Designing a minibinder against a Thalassoglobus anti-sigma factor antagonist

The target is an anti-sigma factor antagonist from Thalassoglobus, possibly one domain of the full protein. The site is a mostly helical surface with adjoining loops, and the binder is a 68-residue minibinder.

Target sequence: MTLNRSNFFDWKQDGKIHVVTLRVEMLTDEENLEQFDQELASIVESAMPCHMVCDLSSVRYVSSSAIGKFISLHRKMMRTNGQLILCGLQSAVKDILATSHLLKYFHVTDDASQAIKKLK

Starting binder: MEISLEEIERRYGPRIARLIREVKGEFENPEEASEMIEILYNAMKAMGDDDYEEFLIDVLRARRRRRR

Predicted starting complex, target first:
Amino acid sequence: MTLNRSNFFDWKQDGKIHVVTLRVEMLTDEENLEQFDQELASIVESAMPCHMVCDLSSVRYVSSSAIGKFISLHRKMMRTNGQLILCGLQSAVKDILATSHLLKYFHVTDDASQAIKKLK
Amino acid sequence: MEISLEEIERRYGPRIARLIREVKGEFENPEEASEMIEILYNAMKAMGDDDYEEFLIDVLRARRRRRR
């Protein structure tokens, strides 16, 4: 229950919608990535059923491990009848997802405001 | 280090390895195929105890929507 004080993101709740705004520029460190994943999973587990918006506007690069974590989170949300929406994708991150043909796999909006509107 | 289909088969079984091979076959560029395989492997590791077959089928369906 200390999720508002993460080293990786700011978190706020709008009803059943949890808006997670990342503060890191790179999601590539294996150790930090595990802690990041654990913190997000904690939000989902404590708040089910819920929706999550992940704002990646500060993120310039994601590793294959980070993409794997987002896929895992996406599936966890689906199983609990919620949605994960990614937003704020910078061109480098969007290109990685497009090249891997995962851009259509995820729910994506331009920014958090649009994501919240889709979930309400 | 590249992830081999043999390693995937040892860890996840022949059924999952066949689906991974099918995803690999959707790419014309071998380097893009290798990157996708690494992403899929890392995703399965992150899922823990999940339905990998359903996941891979969903990935194949998402890719095929572009072709249709």
């Amino acid at each position: 229950m200390t999720l508002n004080r993460s080293n990786f993101f700011d978190w706020k709740q709008d009803g059943k919608i949890h808006v997670v705004t990342l503060r890191v520029e790179m999601l590539t460190d294996e150790e930090n990535l595990e802690q990041f994943d654990q913190e997000l999973a904690s939000i989902v587990e404590s708040a089910m059923p819920c929706h999550m918006v992940c704002d990646l506007s500060s993120v310039r690069y994601v590793s294959s491990s980070a993409i794997g974590k987002f896929i895992s989170l996406h599936r966890k949300m689906m199983r609990t009848n919620g949605q994960l929406i990614l937003c704020g994708l910078q061109s480098a991150v969007k290109d990685i997802l497009a090249t891997s043909h995962l851009l259509k796999y995820f729910h994506v909006t331009d920014d958090a405001s649009q994501a919240i509107k889709k979930l309400k | 280090m590249e992830i081999s289909l043999e390693e995937i088969e040892r860890r996840y079984g022949p059924r999952i390895a066949r689906l991974i091979r099918e995803v690999k076959g959707e790419f014309e560029n071998p380097e893009e195929a290798s990157e996708m395989i690494e992403i899929l492997y890392n995703a399965m590791k992150a899922m823990g105890d999940d339905d990998y077959e359903e996941f891979l089928i969903d990935v194949l369906r998402a890719r095929r929507r572009r072709r249709r």

At the start, binder helix 3 lay along the target's Ser64 to Ser72 stretch and reached Thr99, Ser100 and Leu102, while helix 4 faced target Arg75, His101 and Lys104. Each variant was made from the running best and compared with it. Nothing was measured at the bench, so all structures and outcomes here came from a prediction model.

R63A was predicted to enhance affinity. Binder Arg63, in helix 4, had hydrogen bonded to target His101 and rested against it. Alanine kept the nonpolar contact, and binder Glu26 picked up a backbone hydrogen bond to His101. A short side chain may have let the histidine settle more comfortably. R63A was carried forward.

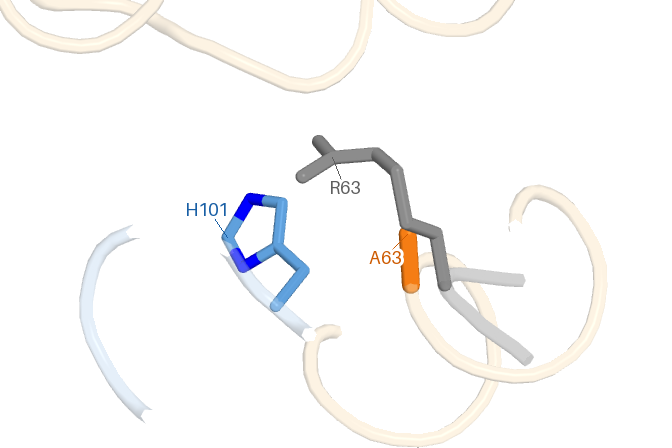
R63A beside target His101, with the old side chain gray, the new one orange and target residues blue. Throughout, dashed lines are the polar contacts of just the one model drawn; the text follows the consensus of the predictions, so the two can differ.

After E38D, modelled binding remained comparable. Binder Glu38, in helix 3, had leaned on target Ser64, which the shorter aspartate hardly reached, while binder Ile39 gained contact with target Leu102. The Ser64 contact seemed to be worth little, and Glu38 stayed.

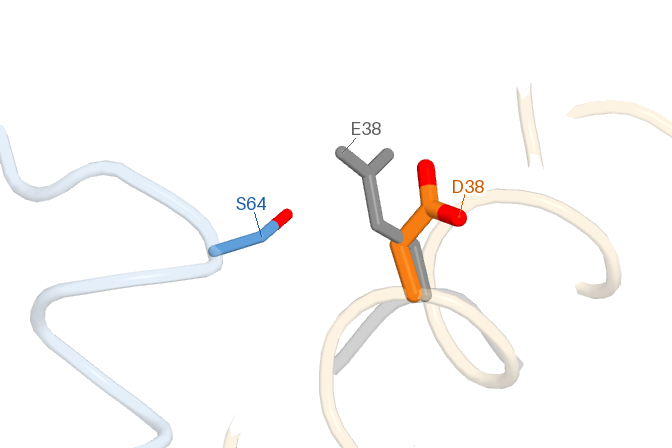
E38D near target Ser64.

M36R came out as a predicted loss. In helix 3, binder Met36 had covered target Ser100 and Leu102, whereas arginine moved over to Thr99. Binder Ala46 also lost its backbone hydrogen bond to target Ser72, and binder Ala62 left target Tyr105. A charged group probably suited the leucine surface poorly, so methionine was retained.

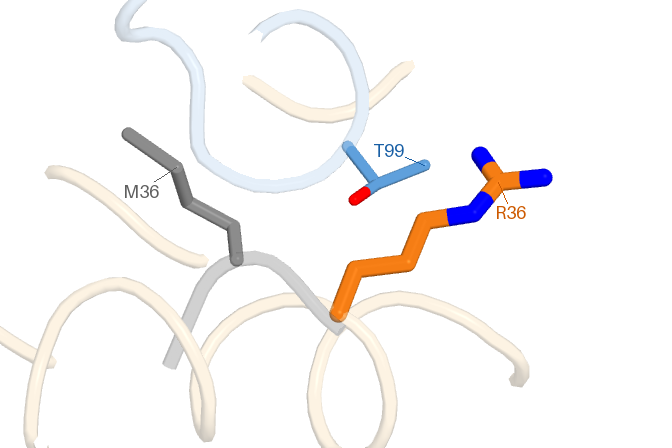
M36R near target Thr99, with the old binder laid onto the new pose.

Relative to the running best, E35F was predicted to benefit binding. Binder Glu35, in helix 3, had only grazed target Ser64 and Ile96. Phenylalanine lay against both and reached Ile67 too, and binder Glu38 and Asn42 formed hydrogen bonds to target Ser64. The ring probably buried a greasy patch that a carboxylate could not use. This became the running best.

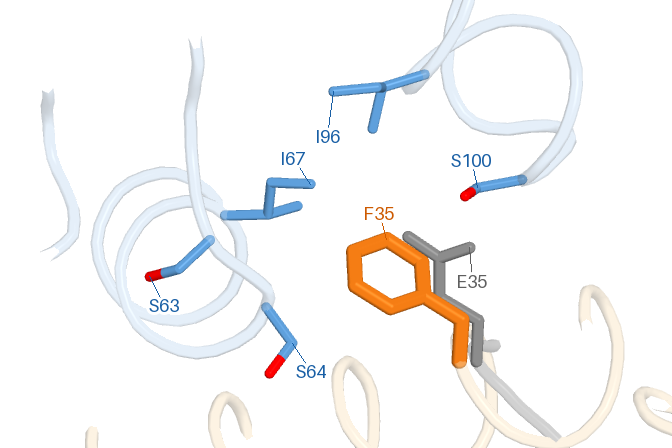
E35F among target Ser63, Ser64, Ile67, Ile96 and Ser100.

Per the model, D50A probably did not alter affinity. Binder loop residue Asp50 had formed salt bridges with target Arg75 and Arg79, and alanine made no lasting contact. Salt bridges on a surface often barely repay the cost of shedding water, which may be why these were dispensable. The mutation was not kept.

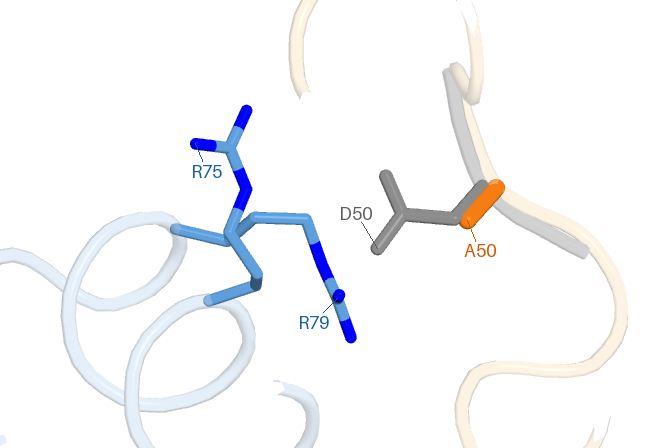
D50A near target Arg75 and Arg79.

V59L was an affinity-reducing change in the prediction. Binder Val59, in helix 4, had touched target Tyr105, and leucine added Leu102. Meanwhile, binder Asp51 took over from Asp50 in pairing with target Arg75 and Arg79. The larger side chain may have nudged the neighboring loop out of place despite making more contact. Valine stayed.

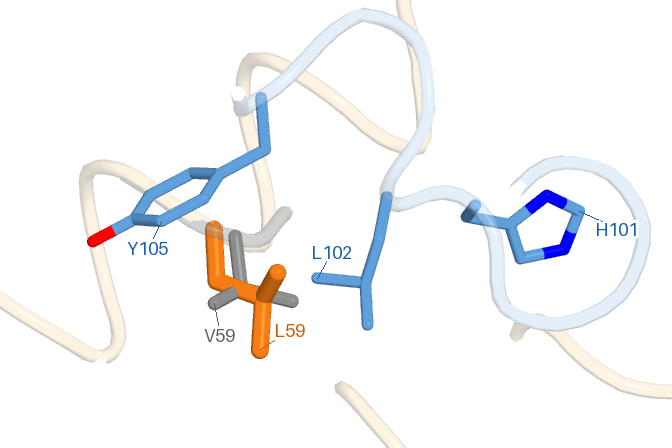
V59L beside target His101, Leu102 and Tyr105.

With F27L/M36I/R66A, predicted binding deteriorated. Leucine at binder loop position 27 still met target Ser100 and His101, and isoleucine at 36 still met Ser100 and Leu102. Alanine at 66, in helix 4, gave up most of the arginine's contact with target His101. Poorer shape matching or that lost contact could have been responsible, but the three were not separated, and all were dropped.

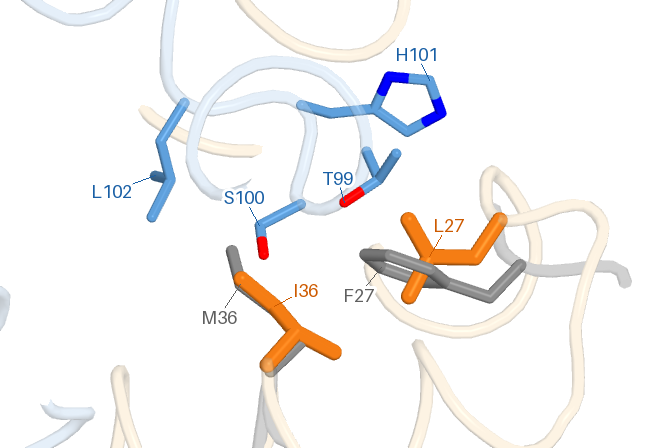
F27L and M36I with target Thr99, Ser100, His101 and Leu102.

A62I/R66S/R67N, all in helix 4, gave a computed gain. Isoleucine extended the binder's contact at 62 from target Tyr105 to Lys104 as well. Ser66 only brushed target His101, where arginine had rested, and Asn67 brushed it where there had been no lasting contact. The binder lost its Glu26 hydrogen bond to His101 and its Asp58 salt bridge to target Arg75. Better filling at 62, or less positive charge near Lys104, could have outweighed that, though no single mutation could be credited. All three were carried forward.

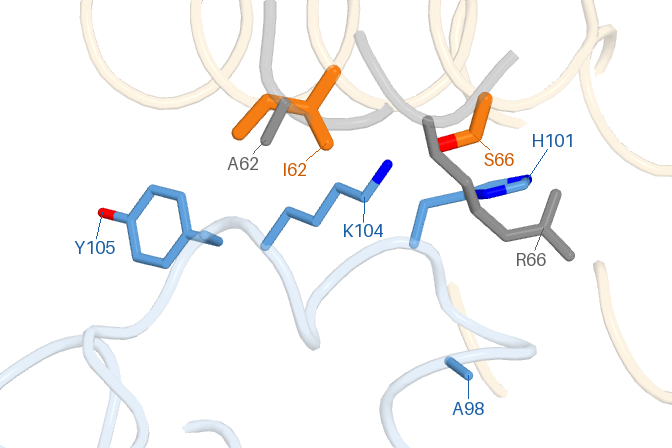
A62I and R66S with target Ala98, His101, Lys104 and Tyr105.

I39L/N42L/A43D was predicted to be severely detrimental, and the model could not place the binder reliably. In helix 3, binder Ile39 had contacted target Ser64, Ile67 and Leu102, Asn42 had hydrogen bonded to target Ser64 and Ser65, and Ala43 had sat against target Gly68 and Ile71. Forcing a charge into that last tight space was a plausible cause, but reshaping 39 or removing the amide at 42 could also have mattered. The set was discarded.

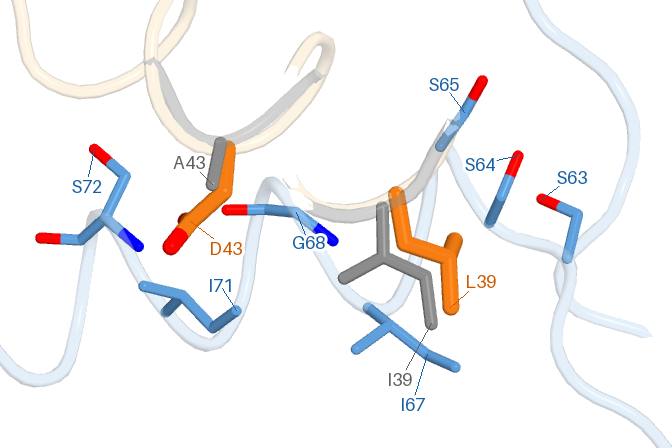
I39L and A43D laid onto the earlier design's pose, with target Ser63, Ser64, Ser65, Ile67, Gly68, Ile71 and Ser72.

According to the model, I39K lowered affinity sharply. Lysine hydrogen bonded to target Ser64 but abandoned the isoleucine's contacts with Ile67 and Leu102. Binder Phe27, Glu32 and Phe35 also lost contacts, while Ala46 and Met47 found new ones. This suggested that the helix had shifted without a well-fitting hydrophobic anchor, and Ile39 stayed.

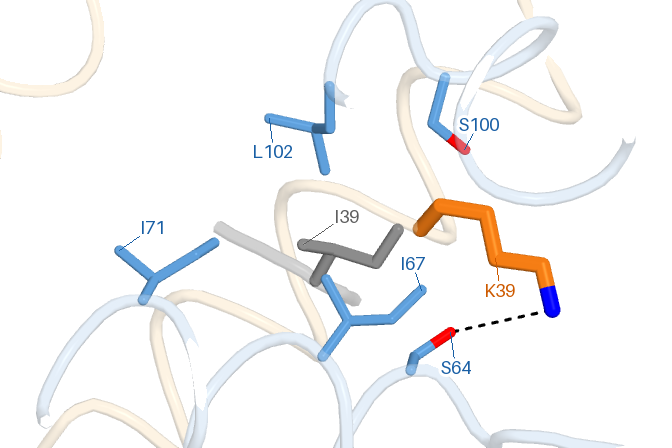
I39K with target Ser64, Ile67, Ile71, Ser100 and Leu102.

E38D, now tried on the updated running best, was affinity-neutral in the model. This time binder Glu38 had a hydrogen bond to target Ser64 to lose, and aspartate again fell short of the serine. That bond apparently contributed little, and the running best was unchanged.

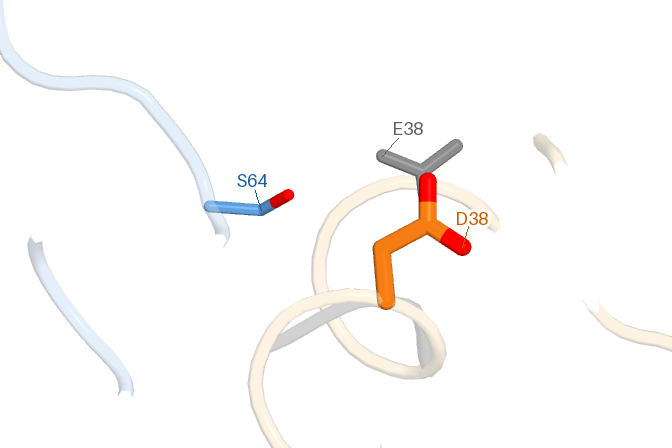
E38D and target Ser64 in the updated design.

After D50E/F55H/V59T, predicted binding deteriorated drastically, leaving no trustworthy placement. Binder Asp50 had paired with target Arg75 and Arg79. In helix 4, Phe55 had spanned target Ile71, Arg75 and Tyr105, with Val59 also against Tyr105. Since position 50 had tolerated alanine, making the two hydrophobic residues more polar was the likelier cause, though this was not isolated. None was kept.

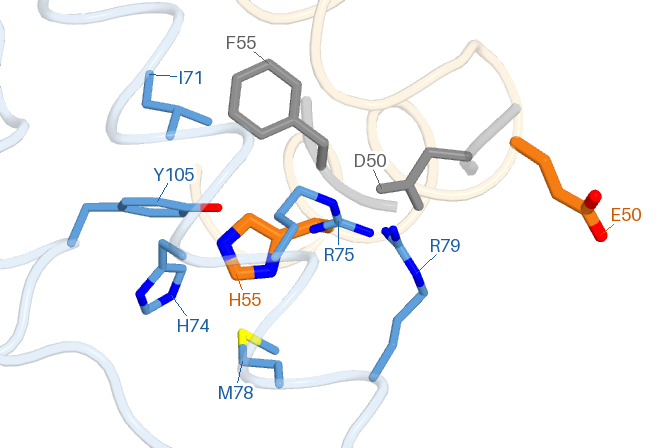
F55H and D50E laid onto the earlier design's pose, with target Ile71, His74, Arg75, Met78, Arg79 and Tyr105.

E32T/E38S/N67S produced a large computed loss. In helix 3, threonine at 32 kept little of the glutamate's contact with target Thr99, and serine at 38 lost the hydrogen bond to target Ser64. Serine at 67 lost a faint touch on target His101. These small changes did not explain so large a drop. Threonine and serine favor helices less than glutamate does, so a less stable helix 3 was one possibility. The variant was set aside.

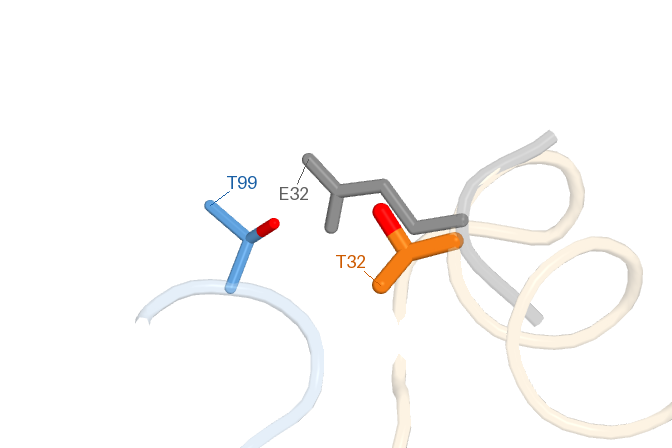
E32T next to target Thr99.

F35H/A43V/D51E was predicted to be strongly detrimental. Histidine at 35 lost the phenylalanine's hold on target Ser64 and Ile67 and only skimmed Ile96 and Ser100. Valine at 43 still met target Gly68 and Ile71, but binder Asn42, Ala46 and Met47 lost contacts with target Ser65 or Ser72. In the loop, Glu51 traded a faint touch on target Arg75 for a salt bridge to Arg79. A more polar ring, crowding at the glycine, or both may have been responsible, and the set was dropped.

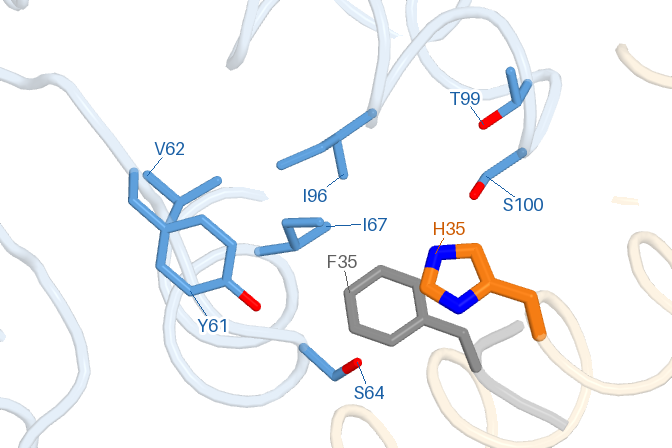
F35H with target Tyr61, Val62, Ser64, Ile67, Ile96, Thr99 and Ser100.

Per the model, I39W lowered affinity greatly. Tryptophan kept contact with target Ser64 but turned toward Ser63 and Ile96, leaving Ile67 and Leu102. Binder Phe35 lost target Ser64 and Ile67, and binder Phe27 lost target Ser100. Taken with the lysine result, this suggested that position 39 needed the right size as well as nonpolar character. Isoleucine was retained.

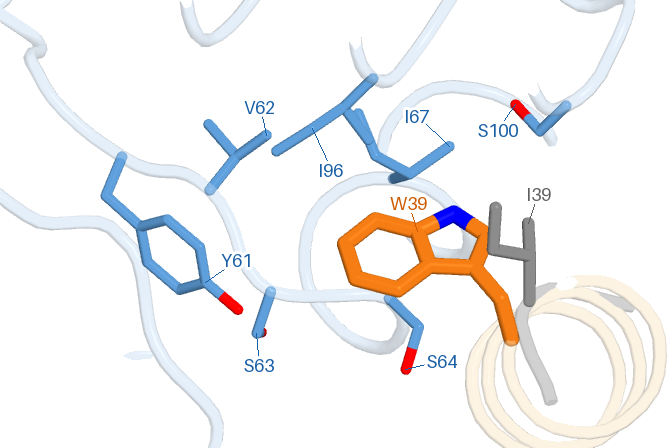
I39W with target Tyr61, Val62, Ser63, Ser64, Ile67, Ile96 and Ser100, the old binder laid onto the new pose.

S66D was predicted to enhance affinity. Binder Ser66 had scarcely reached target His101. Aspartate rested against that histidine, hydrogen bonded to it and formed a salt bridge with target Lys104. A short acidic side chain seemed to complement this basic edge better than serine or the original arginine. S66D joined the running best.

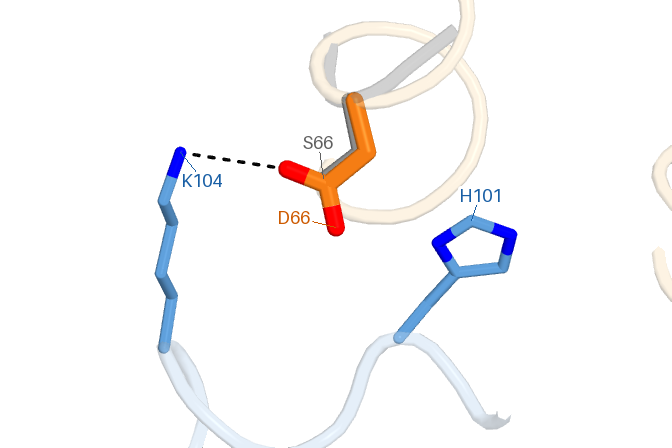
S66D beside target His101 and Lys104.

With E32Q, modelled binding deteriorated. Both side chains only grazed target Thr99, so the local contact did not explain it. Further along helix 3, binder Asn42 lost its hydrogen bond to target Ser64 and Ala43 left target Gly68, while Met47 exchanged target Ser72 for Ile71. The charge at 32 may have helped position the helix indirectly. Glutamate stayed.

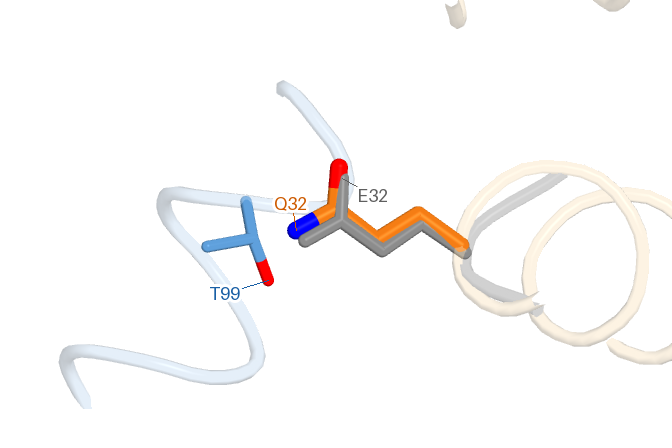
E32Q next to target Thr99.

R11E made no real difference to predicted binding. Binder position 11 lies in helix 1, and neither arginine nor glutamate made lasting contact with the target. The charge reversal was probably too remote to matter, and it was not kept.

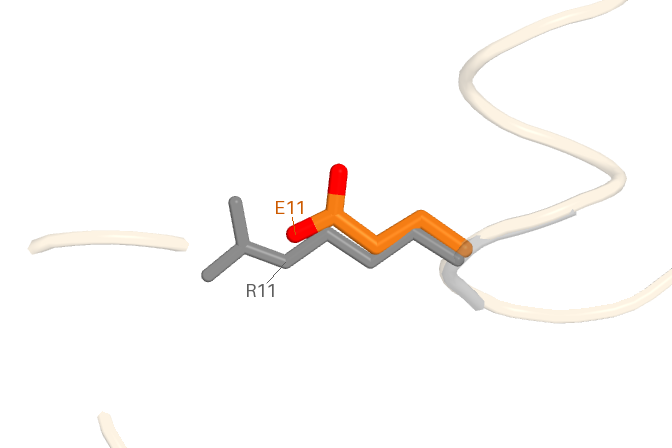
R11E, with no target residue close enough to be drawn.

The best design overall combined E35F/A62I/R63A/S66D/R67N, with position 66 having gone from arginine through serine to aspartate. It was predicted to bind far better than the starting binder, and the model was confident in its interface.

Final binder: MEISLEEIERRYGPRIARLIREVKGEFENPEEASFMIEILYNAMKAMGDDDYEEFLIDVLRIARRDNR

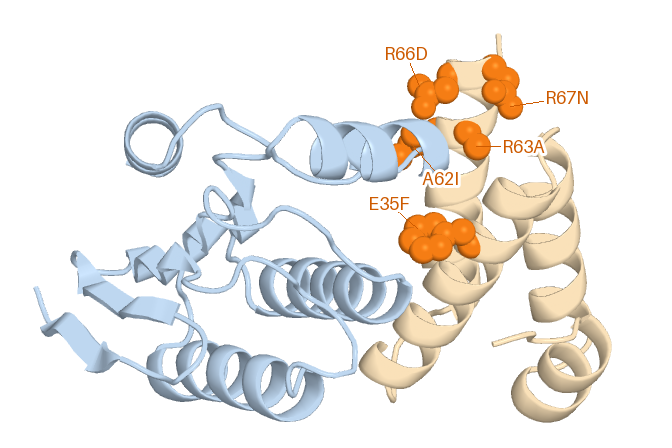
The whole final complex, with the target pale blue, the binder pale orange and side chains that differ from the start as orange spheres.

For this target, the predictions favor a closely fitted hydrophobic center on binder helix 3: phenylalanine at 35 over target Ile67 and Ile96, methionine at 36 on Leu102, and isoleucine at 39 reaching Ile67 and Leu102. On helix 4 they favor valine over leucine at 59 against target Tyr105, alanine over arginine at 63 beside His101, and aspartate at 66 facing His101 and Lys104. Binder Phe27, Asn42, Ala43, Phe55 and Ile62 also carry the modelled interface, although they were changed only in combinations, so their individual worth is less certain.

The predictions argue against positive charge at binder positions 36 and 39, against bulk at 39 or 59, and against neutralizing Glu32. More tentatively, they favor keeping 43 small and 35 and 55 nonpolar. The salt bridges from Asp50 and the hydrogen bond from Glu38 could each be given up at little predicted cost, so the fit of the nonpolar center deserves attention first, followed by charge matching at target His101 and Lys104.